# Designing a minibinder for CzcR

The target is the HTH-type transcriptional regulator CzcR.

Target sequence: MEMRHVKTFCAIVKYGNFSKAAHALGYAQSTVTAHMKALENDLHIPLFDRLGKKVLLTKAGHQFHPYALELLSIYEKAQEIPQNTDYLEGTLSITSNESLAVYRLPQLLRTYKQKNPKVNIVLETNTNEQALQKLREGETDVVFIIGESIEHNDFITRTFSNETFGWILPAYSAAHTNPFQLLQETQFIFTEQSCGYRTMVDRFLRQSGNIPAKTFETSNVEVIKQSVMCELGISILPYIVVQESCQKEQLCFQPIETPSVIQSHVIYHKSRWISPVLQSFLSLLEPD

Starting binder sequence: SREEVDEAILAVLREARRAIEKLRKKYRPYFRNLRERVREELRKRGNDDPKEVEREYEKAYKAAFKRYRKESRKIKVKHAKRIQEILENS

Folding the sequences together gives this model.
Amino acid sequence: MEMRHVKTFCAIVKYGNFSKAAHALGYAQSTVTAHMKALENDLHIPLFDRLGKKVLLTKAGHQFHPYALELLSIYEKAQEIPQNTDYLEGTLSITSNESLAVYRLPQLLRTYKQKNPKVNIVLETNTNEQALQKLREGETDVVFIIGESIEHNDFITRTFSNETFGWILPAYSAAHTNPFQLLQETQFIFTEQSCGYRTMVDRFLRQSGNIPAKTFETSNVEVIKQSVMCELGISILPYIVVQESCQKEQLCFQPIETPSVIQSHVIYHKSRWISPVLQSFLSLLEPD
Amino acid sequence: SREEVDEAILAVLREARRAIEKLRKKYRPYFRNLRERVREELRKRGNDDPKEVEREYEKAYKAAFKRYRKESRKIKVKHAKRIQEILENS
């Protein structure tokens, strides 16, 4: 079984088409076809059903795909063994929820890059669930999520920050207005259901006995912030998201006591080899 | 797409924010200087009682705040309609 053939398999799955995979890899389509024939011969099973123009995985193809991804991950990490010990080289792949990627990671990554100038940093944003799936499949080295503590047999979870939450209110005269009274006068703007703290916000409102009369939901925190700045609603968000806006007197923040502790977590695979690139990154997150 | 909807909403919000900030710029100097203005007016009548200054300040503040709310409602209603139309068409 050749890794070149495993790479071709994963490209076909990613692009859903032999021709597109060939283009992405810089091969003729006949080369891609030959790679798959060789791989299927080596495994003694068909991995694709070739029905018309569609590319469909067989049952064996679906079973092989997670292993193929893991093989590629290990193979690429093995190729990152440095030949020069002065500076680390390689790729650090990070998958994060958007709020942490915007409001916490930039400073951390600046420090990391100053210490490791030759490392290529790849940062993607995803939901908490999608980020953990990518970690499980070997598609990312480390995950950042915001939410309640998560225990999972396959992962190491390290808490690096407690997140303070509060009401997000219009700037002027907000100190004279009870946020629960504002719920009767304007809409409450929720983050989406897949947000790592949405359930906590729902519980806080429920326990207070205050049900918002009008609601609006968005996956985009910037939409929430701008809506509140325009006096079109109020919300509850972590302080890190609004800290600068509050300092500029564009928003008002009133802390709440959350019914559960919400934290920022860094998560990596428990049993997977920790490269020097990843270890250097994790060392920046250690408490003093 | 969700990204296209978000961008359309943000475009409306940028316009709304400019209007709200223009309104706040109109009122901000008035509120900032209000206590001193009240103190000076009372001093002209021979009154420099700090408690009376605070009482008149709060009265004037509430009146101006009520006027601000009336003006801001027009901006709020206009742009809320535009956002709702974007959401209904997506």
């Amino acid at each position: 079984m050749e890794m070149r053939h495993v790479k071709t398999f994963c490209a076909i799955v990613k692009y859903g088409n032999f021709s597109k995979a060939a283009h992405a890899l810089g091969y003729a389509q006949s080369t891609v076809t030959a790679h798959m024939k060789a791989l299927e011969n080596d495994l003694h099973i068909p991995l694709f059903d070739r029905l018309g123009k569609k590319v469909l995985l067989t049952k064996a193809g679906h079973q092989f795909h997670p292993y193929a991804l893991e093989l590629l991950s290990i193979y690429e990490k093995a190729q990152e063994i440095p030949q020069n010990t002065d500076y680390l080289e390689g790729t650090l792949s990070i998958t994060s929820n958007e709020s942490l990627a915007v409001y916490r990671l930039p400073q951390l990554l600046r420090t990391y890059k100053q210490k490791n100038p030759k490392v290529n940093i790849v940062l993607e944003t995803n939901t908490n669930e999608q980020a953990l799936q990518k970690l499980r499949e070997g598609e990312t080295d480390v995950v950042f999520i915001i939410g309640e503590s998560i225990e999972h047999n396959d992962f190491i979870t390290r808490t690096f920050s407690n997140e303070t939450f509060g009401w997000i209110l219009p700037a002027y005269s907000a100190a004279h207005t009870n946020p629960f009274q504002l719920l009767q006068e304007t809409q409450f703007i929720f983050t989406e259901q897949s947000c790592g703290y949405r359930t906590m916000v729902d519980r806080f409102l429920r326990q207070s006995g205050n049900i918002p009369a009008k609601t609006f939901e968005t996956s985009n925190v910037e939409v929430i912030k701008q809506s509140v700045m325009c006096e079109l609603g109020i919300s509850i968000l972590p302080y890190i998201v609004v800290q600068e806006s509050c300092q500029k007197e564009q928003l008002c923040f009133q802390p709440i006591e959350t019914p559960s502790v919400i934290q920022s977590h860094v998560i990596y695979h428990k049993s997977r080899w920790i490269s020097p690139v990843l270890q250097s990154f994790l060392s920046l997150l250690e408490p003093d | 797409s969700r990204e296209e909807v978000d961008e359309a909403i943000l475009a409306v919000l940028r316009e709304a924010r400019r209007a709200i900030e223009k309104l706040r710029k109109k009122y901000r100097p008035y509120f900032r200087n209000l206590r001193e203005r009240v103190r000076e007016e009372l001093r002209k009548r021979g009154n420099d009682d700090p408690k009376e200054v605070e009482r008149e300040y709060e009265k004037a503040y509430k009146a101006a705040f009520k006027r601000y709310r009336k003006e801001s409602r027009k901006i709020k209603v206009k742009h809320a309609k535009r956002i709702q139309e974007i959401l209904e068409n997506s």

All structures and changes in binding described here are computer predictions, not laboratory measurements.

## The middle of the binder's first helix

Round 1 tries Arg17→Ile, and the modelled interaction holds about level. The arginine hydrogen-bonds to the target's Gln226 and rests against its Met229. Isoleucine cannot form that bond, but lies against both residues and the target's Cys230, while small contacts shift elsewhere. Nonpolar contact seems able to replace the hydrogen bond, with no net gain, so the starting design stays.

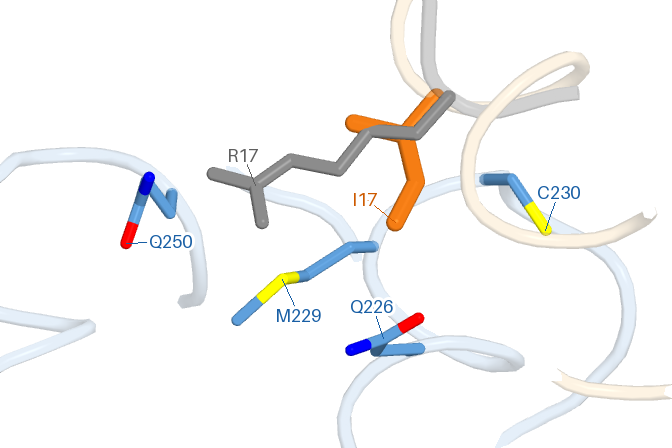
Arg17→Ile beside Gln226, Met229 and Cys230, with the old side chain gray, the new one orange and target residues blue. The close-ups each come from a single predicted structure, whose polar contacts are dashed; the text follows the consensus of the predictions, so the two can differ.

In round 2, Leu13→Trp weakens the modelled interaction. The leucine nestles among Val223, Gln226, Ser227 and Cys230 on a target helix. With tryptophan, the binder has no reliable placement, plausibly because the double ring is too large for this space. The edit is dropped.

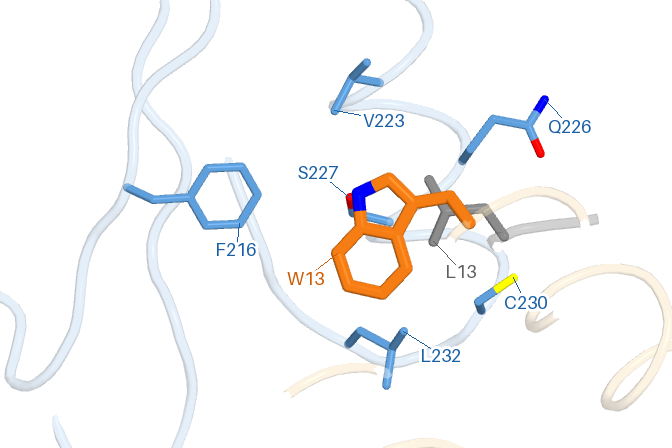
Leu13→Trp among the target's Val223, Gln226, Ser227 and Cys230.

Round 3 tests Leu13→Phe, and the modelled interaction is again weaker. This smaller ring also leaves the binder's position uncertain. Both replacements are hydrophobic, so the site probably selects for size and shape as well. Leucine stays.

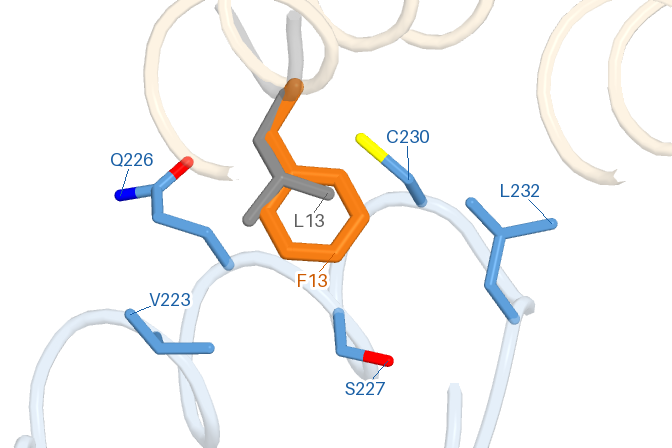
Leu13→Phe with the target's Val223, Gln226, Ser227 and Cys230.

## The flanks of the interface

Round 4 pairs Asp6→Lys with Arg24→Phe, giving a weaker modelled interaction. The aspartate sits against the target's Asn220, while the arginine leans on the target's Tyr172 and forms a salt bridge with its Glu231. One edit reverses a charge and the other substitutes a nonpolar ring. No dependable arrangement emerges, and either could be responsible. Neither is kept.

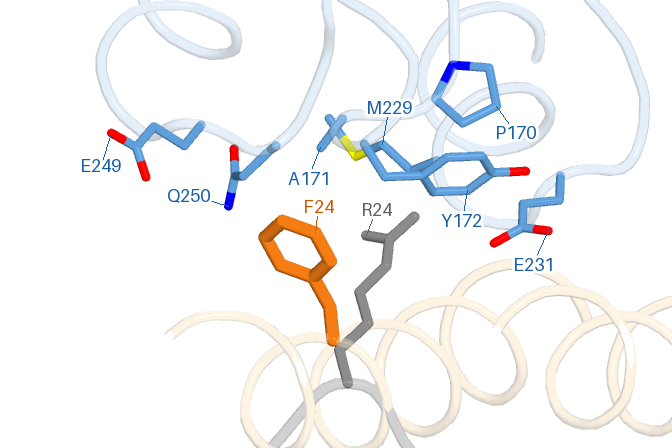
Arg24→Phe near the target's Tyr172 and Glu231.

With Tyr61→Phe and Ile83→Arg in round 5, the modelled interaction weakens. Both positions are on the binder's second helix, where Tyr61 has no consistent target contact and Ile83 only grazes the target's Leu232. A charge beside that leucine may be unfavorable, but the new complex is too uncertain to show a cause. Both edits are discarded.

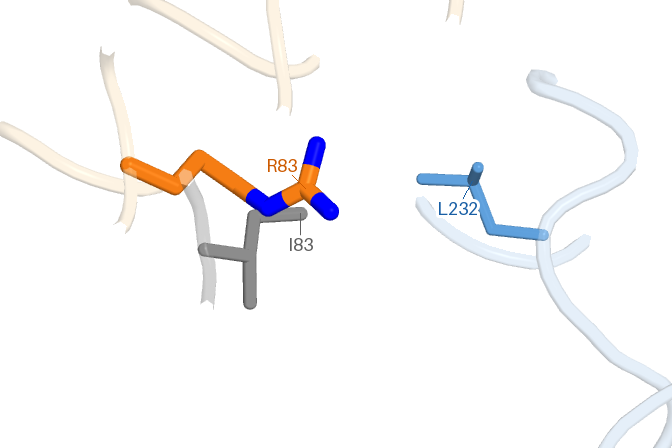
Ile83→Arg beside the target's Leu232.

Round 6 combines Asp6→Asn and Arg24→Gln, leaving the modelled interaction essentially unchanged. Asparagine keeps the contact with the target's Asn220 and also reaches its Val223. Glutamine still leans on the target's Tyr172, but the salt bridge is gone. Set beside round 4, this suggests that neutral polar side chains are tolerated here and the original charges are dispensable. The starting design stands.

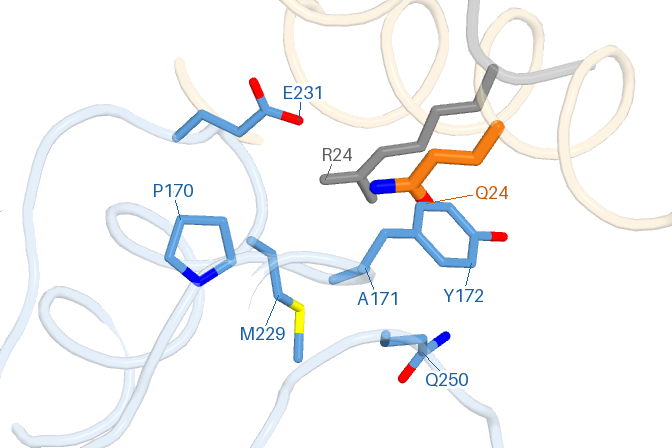
Arg24→Gln near the target's Tyr172 and Glu231.

Round 7 brings His79→Tyr, and the modelled interaction gets stronger. The histidine, late in the second helix, has no lasting contact with the target, whereas tyrosine just reaches the target's Leu232. A larger ring could help cover that hydrophobic side chain, though so light a touch hardly explains the gain. This becomes the best design so far.

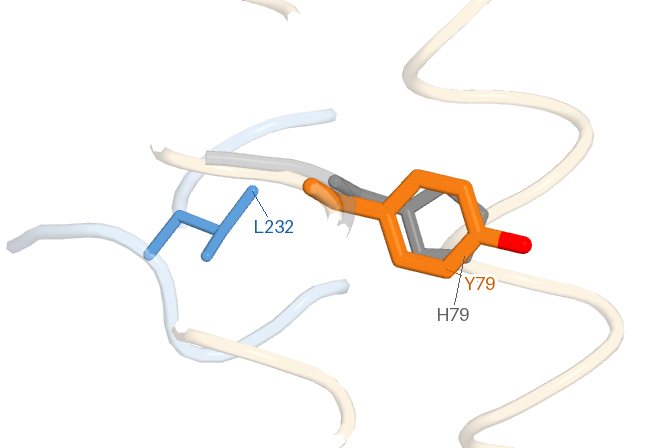
His79→Tyr beside the target's Leu232.

## The first helix, from the target's Val223 to its Tyr172

In round 8, Leu10→Ser makes the modelled interaction weaker. Leucine lies across the target's Glu222, Val223 and Gln226, a reminder that even polar residues offer carbon atoms to pack against. Serine is probably too short and polar to cover this surface, and the binder no longer docks convincingly. The edit is set aside.

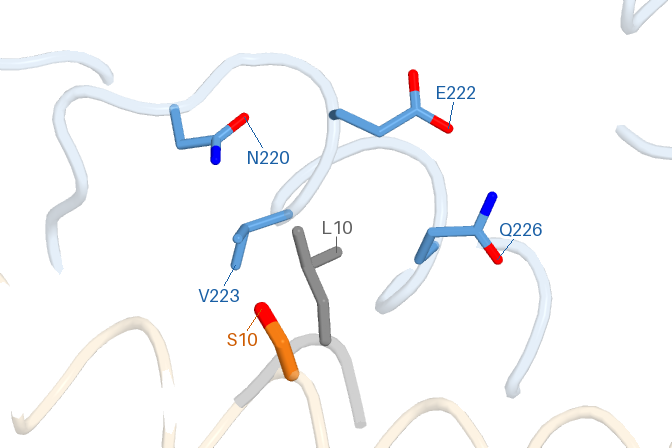
Leu10→Ser facing the target's Glu222, Val223 and Gln226.

Round 9 tries Ile9→Phe, and the modelled interaction weakens. Isoleucine rests on the target's Val223, while the phenylalanine variant has no trustworthy placement. As at position 13, a rigid ring may crowd this part of the target. Isoleucine is retained.

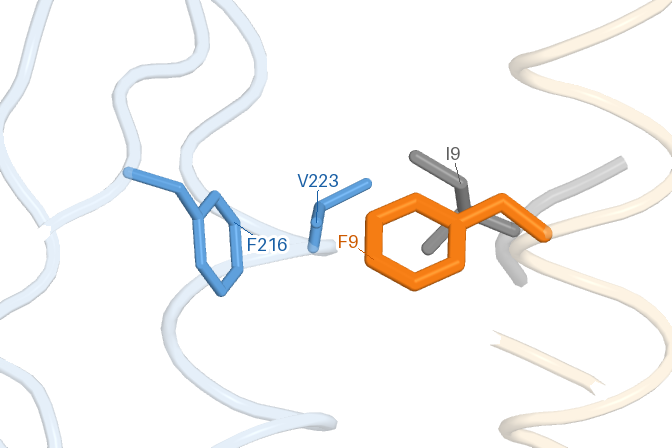
Ile9→Phe near the target's Phe216 and Val223.

Leu10→Phe, in round 10, yields a weaker modelled interaction. The leucine's fit against the target's Glu222, Val223 and Gln226 gives way to a poorly defined complex. Since both a smaller and a larger side chain fare worse, a medium aliphatic one appears to suit the site, and leucine stays.

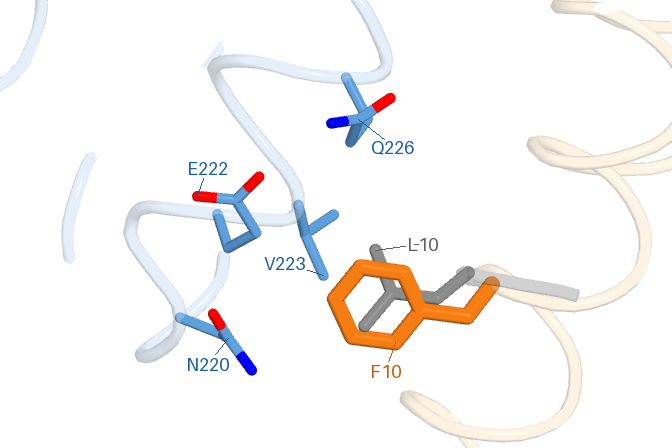
Leu10→Phe facing the target's Glu222, Val223 and Gln226.

Round 11 makes Arg24→Gln on its own, with little change in the modelled interaction. Contact with the target's Tyr172 survives, and the salt bridge to its Glu231 is lost. The binder's Arg28 now hydrogen-bonds to that tyrosine and pairs with the target's Glu249, which may compensate. As in round 6, the original bridge looks optional. The edit is not carried forward.

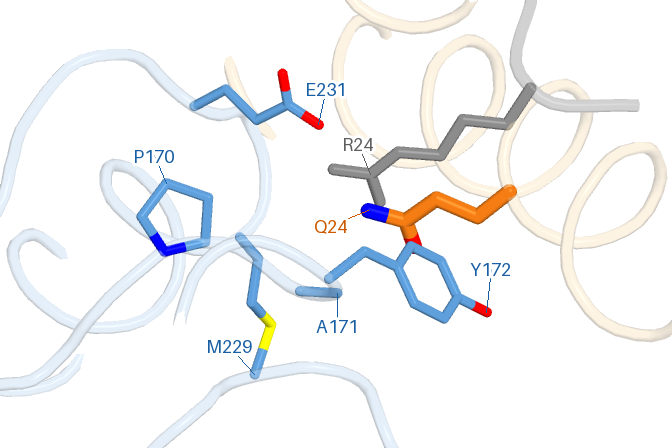
Arg24→Gln with the target's Ala171, Tyr172 and Glu231.

## The second helix and the binder's ends

In round 12, Lys76→Arg strengthens the modelled interaction. Lysine lies against the target's Glu231 and Leu232 and forms a salt bridge with the glutamate. Arginine touches the same residues without that bridge, so charge pairing does not explain the gain. Its broad, flat tip may simply fit better. The edit joins Tyr79 in the best design so far.

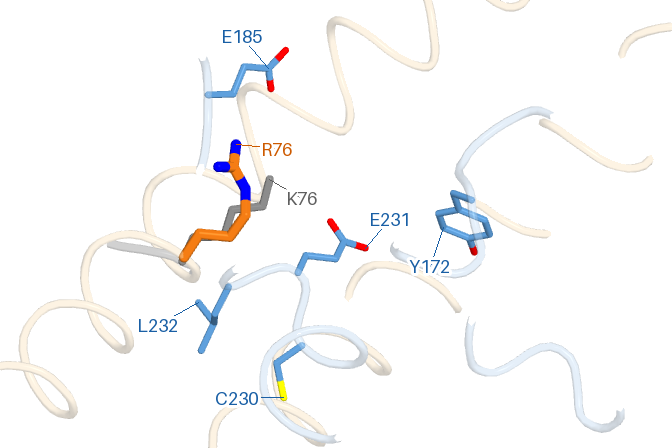
Lys76→Arg against the target's Glu231 and Leu232.

Round 13 introduces Tyr61→His and Tyr68→His together, and the modelled interaction gets much stronger. Where Tyr61 had no regular partner, His61 engages a target loop, hydrogen-bonding to the backbone of Tyr172 and to His176, and nestling against Ala174 and His176. His68 keeps the tyrosine's hydrogen bond to the target's Glu231, with less packing. The binder's Lys62 and Phe65 also gain contacts with the target's His176 and Thr177, respectively.

Histidine is compact and can both donate and accept hydrogen bonds, which may let the helix settle against the loop. The new bonds point toward position 61, but neither edit is tested alone, so the credit belongs to the pair. Both are carried forward.

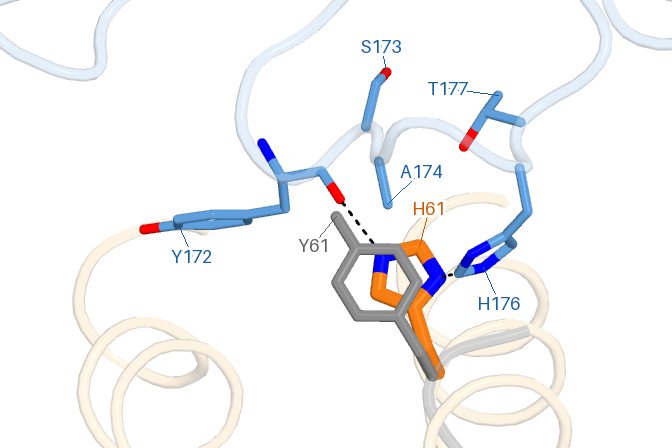
Tyr61→His beside the target's Tyr172, Ala174 and His176, with the old binder laid onto the new pose.

Round 14 tests Ser72→Thr, and the modelled interaction becomes far weaker. Serine hydrogen-bonds to the target's Glu231, which threonine merely brushes, and contacts along the first helix shift too. Threonine still has a hydroxyl, but its extra methyl group may prevent the approach that the bond needs. Serine stays.

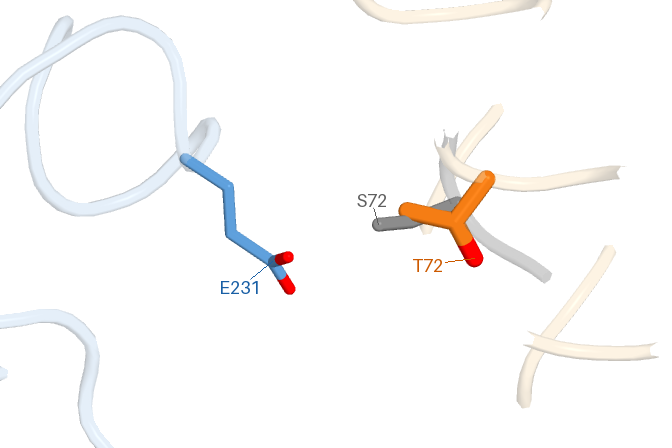
Ser72→Thr beside the target's Glu231.

Arg2→Tyr and Phe65→Ser come together in round 15, and the modelled interaction weakens sharply. Near the binder's N-terminus, a salt bridge to the target's Glu192 dwindles to a faint touch. Phe65 lies against the target's Tyr172, Ser173, Thr177 and Leu182, none of which serine holds. Losing that broad hydrophobic contact is a plausible cause, but its effect cannot be separated from the lost bridge. Neither edit is adopted.

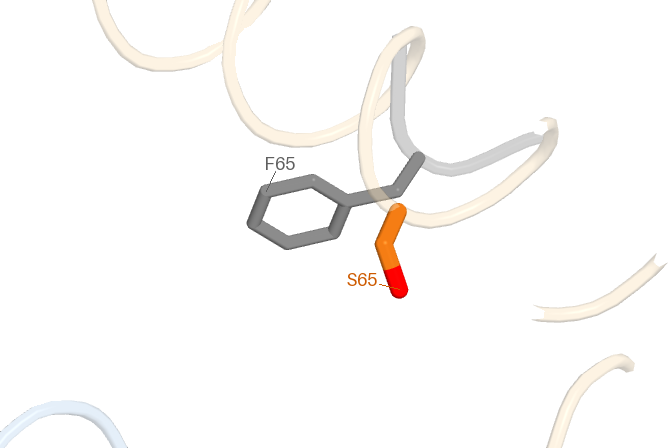
Phe65→Ser, with the old binder laid onto the new pose and no target residue close enough to draw.

In round 16, Glu58→Ala leaves the modelled interaction about as strong as before. Alanine touches the target's His176 just as glutamate does, suggesting that the charged tip contributes little. The best design so far keeps its glutamate.

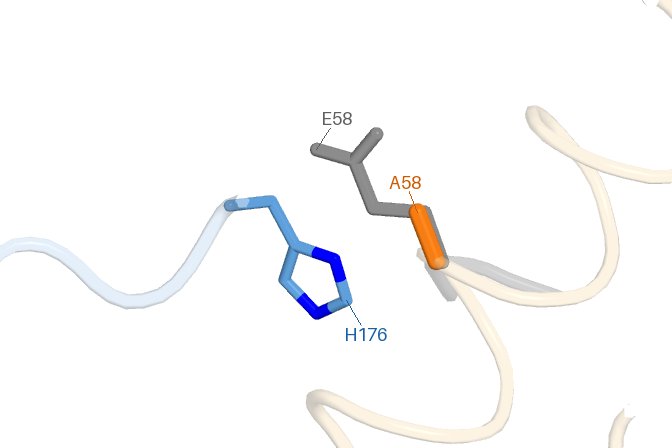
Glu58→Ala next to the target's His176.

Round 17 tries Ser90→Ala, and the modelled interaction hardly moves. Neither side chain at the binder's C-terminus makes sustained contact with the target, which fits the result. Serine is kept.

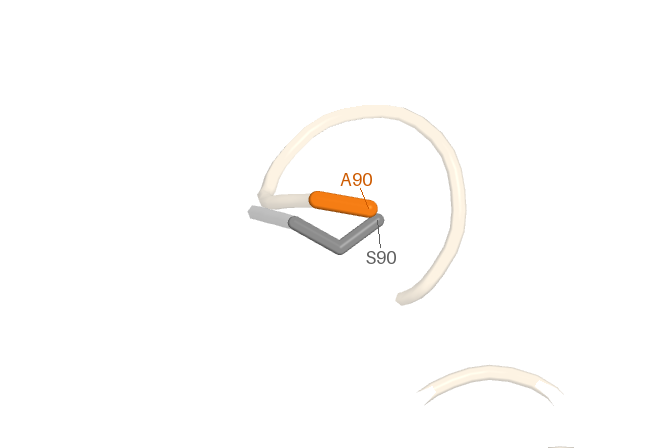
Ser90→Ala, with no target residue close enough to draw.

## The whole interface

The best design overall is the one from round 13, carrying Tyr61→His, Tyr68→His, Lys76→Arg and His79→Tyr, all on the second helix. Its complex is predicted with confidence, and its modelled interaction is much stronger than the starting design's.

Final binder sequence: SREEVDEAILAVLREARRAIEKLRKKYRPYFRNLRERVREELRKRGNDDPKEVEREYEKAHKAAFKRHRKESRKIRVKYAKRIQEILENS

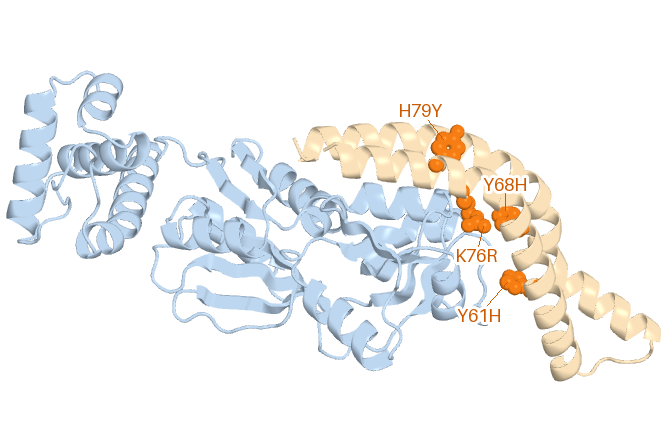
The final complex, with the target pale blue, the binder pale orange and the side chains that differ from the start as orange spheres.

Against the target helix running from Glu222 to Cys230, the predictions favor medium aliphatic side chains: leucine at binder positions 10 and 13, and isoleucine at 9. They disfavor aromatic rings at these positions, and serine at 10.

Around the target's Glu231 and Leu232, they favor a small hydrogen-bond donor, serine, at binder position 72, where even threonine is costly, along with arginine at 76 and tyrosine at 79. They also favor histidines at 61 and 68 as a pair, bonding to the target's Tyr172 to His176 loop and to its Glu231. Phe65 and Arg2 are best retained, since replacing them together greatly weakens predicted binding.

Binder positions 17, 58 and 90 accept the substitutions tried, and 6 and 24 accept neutral amides, though not the combination of lysine and phenylalanine. Overall, the predictions favor close-fitting side chains and well-placed hydrogen bonds over added bulk on the first helix.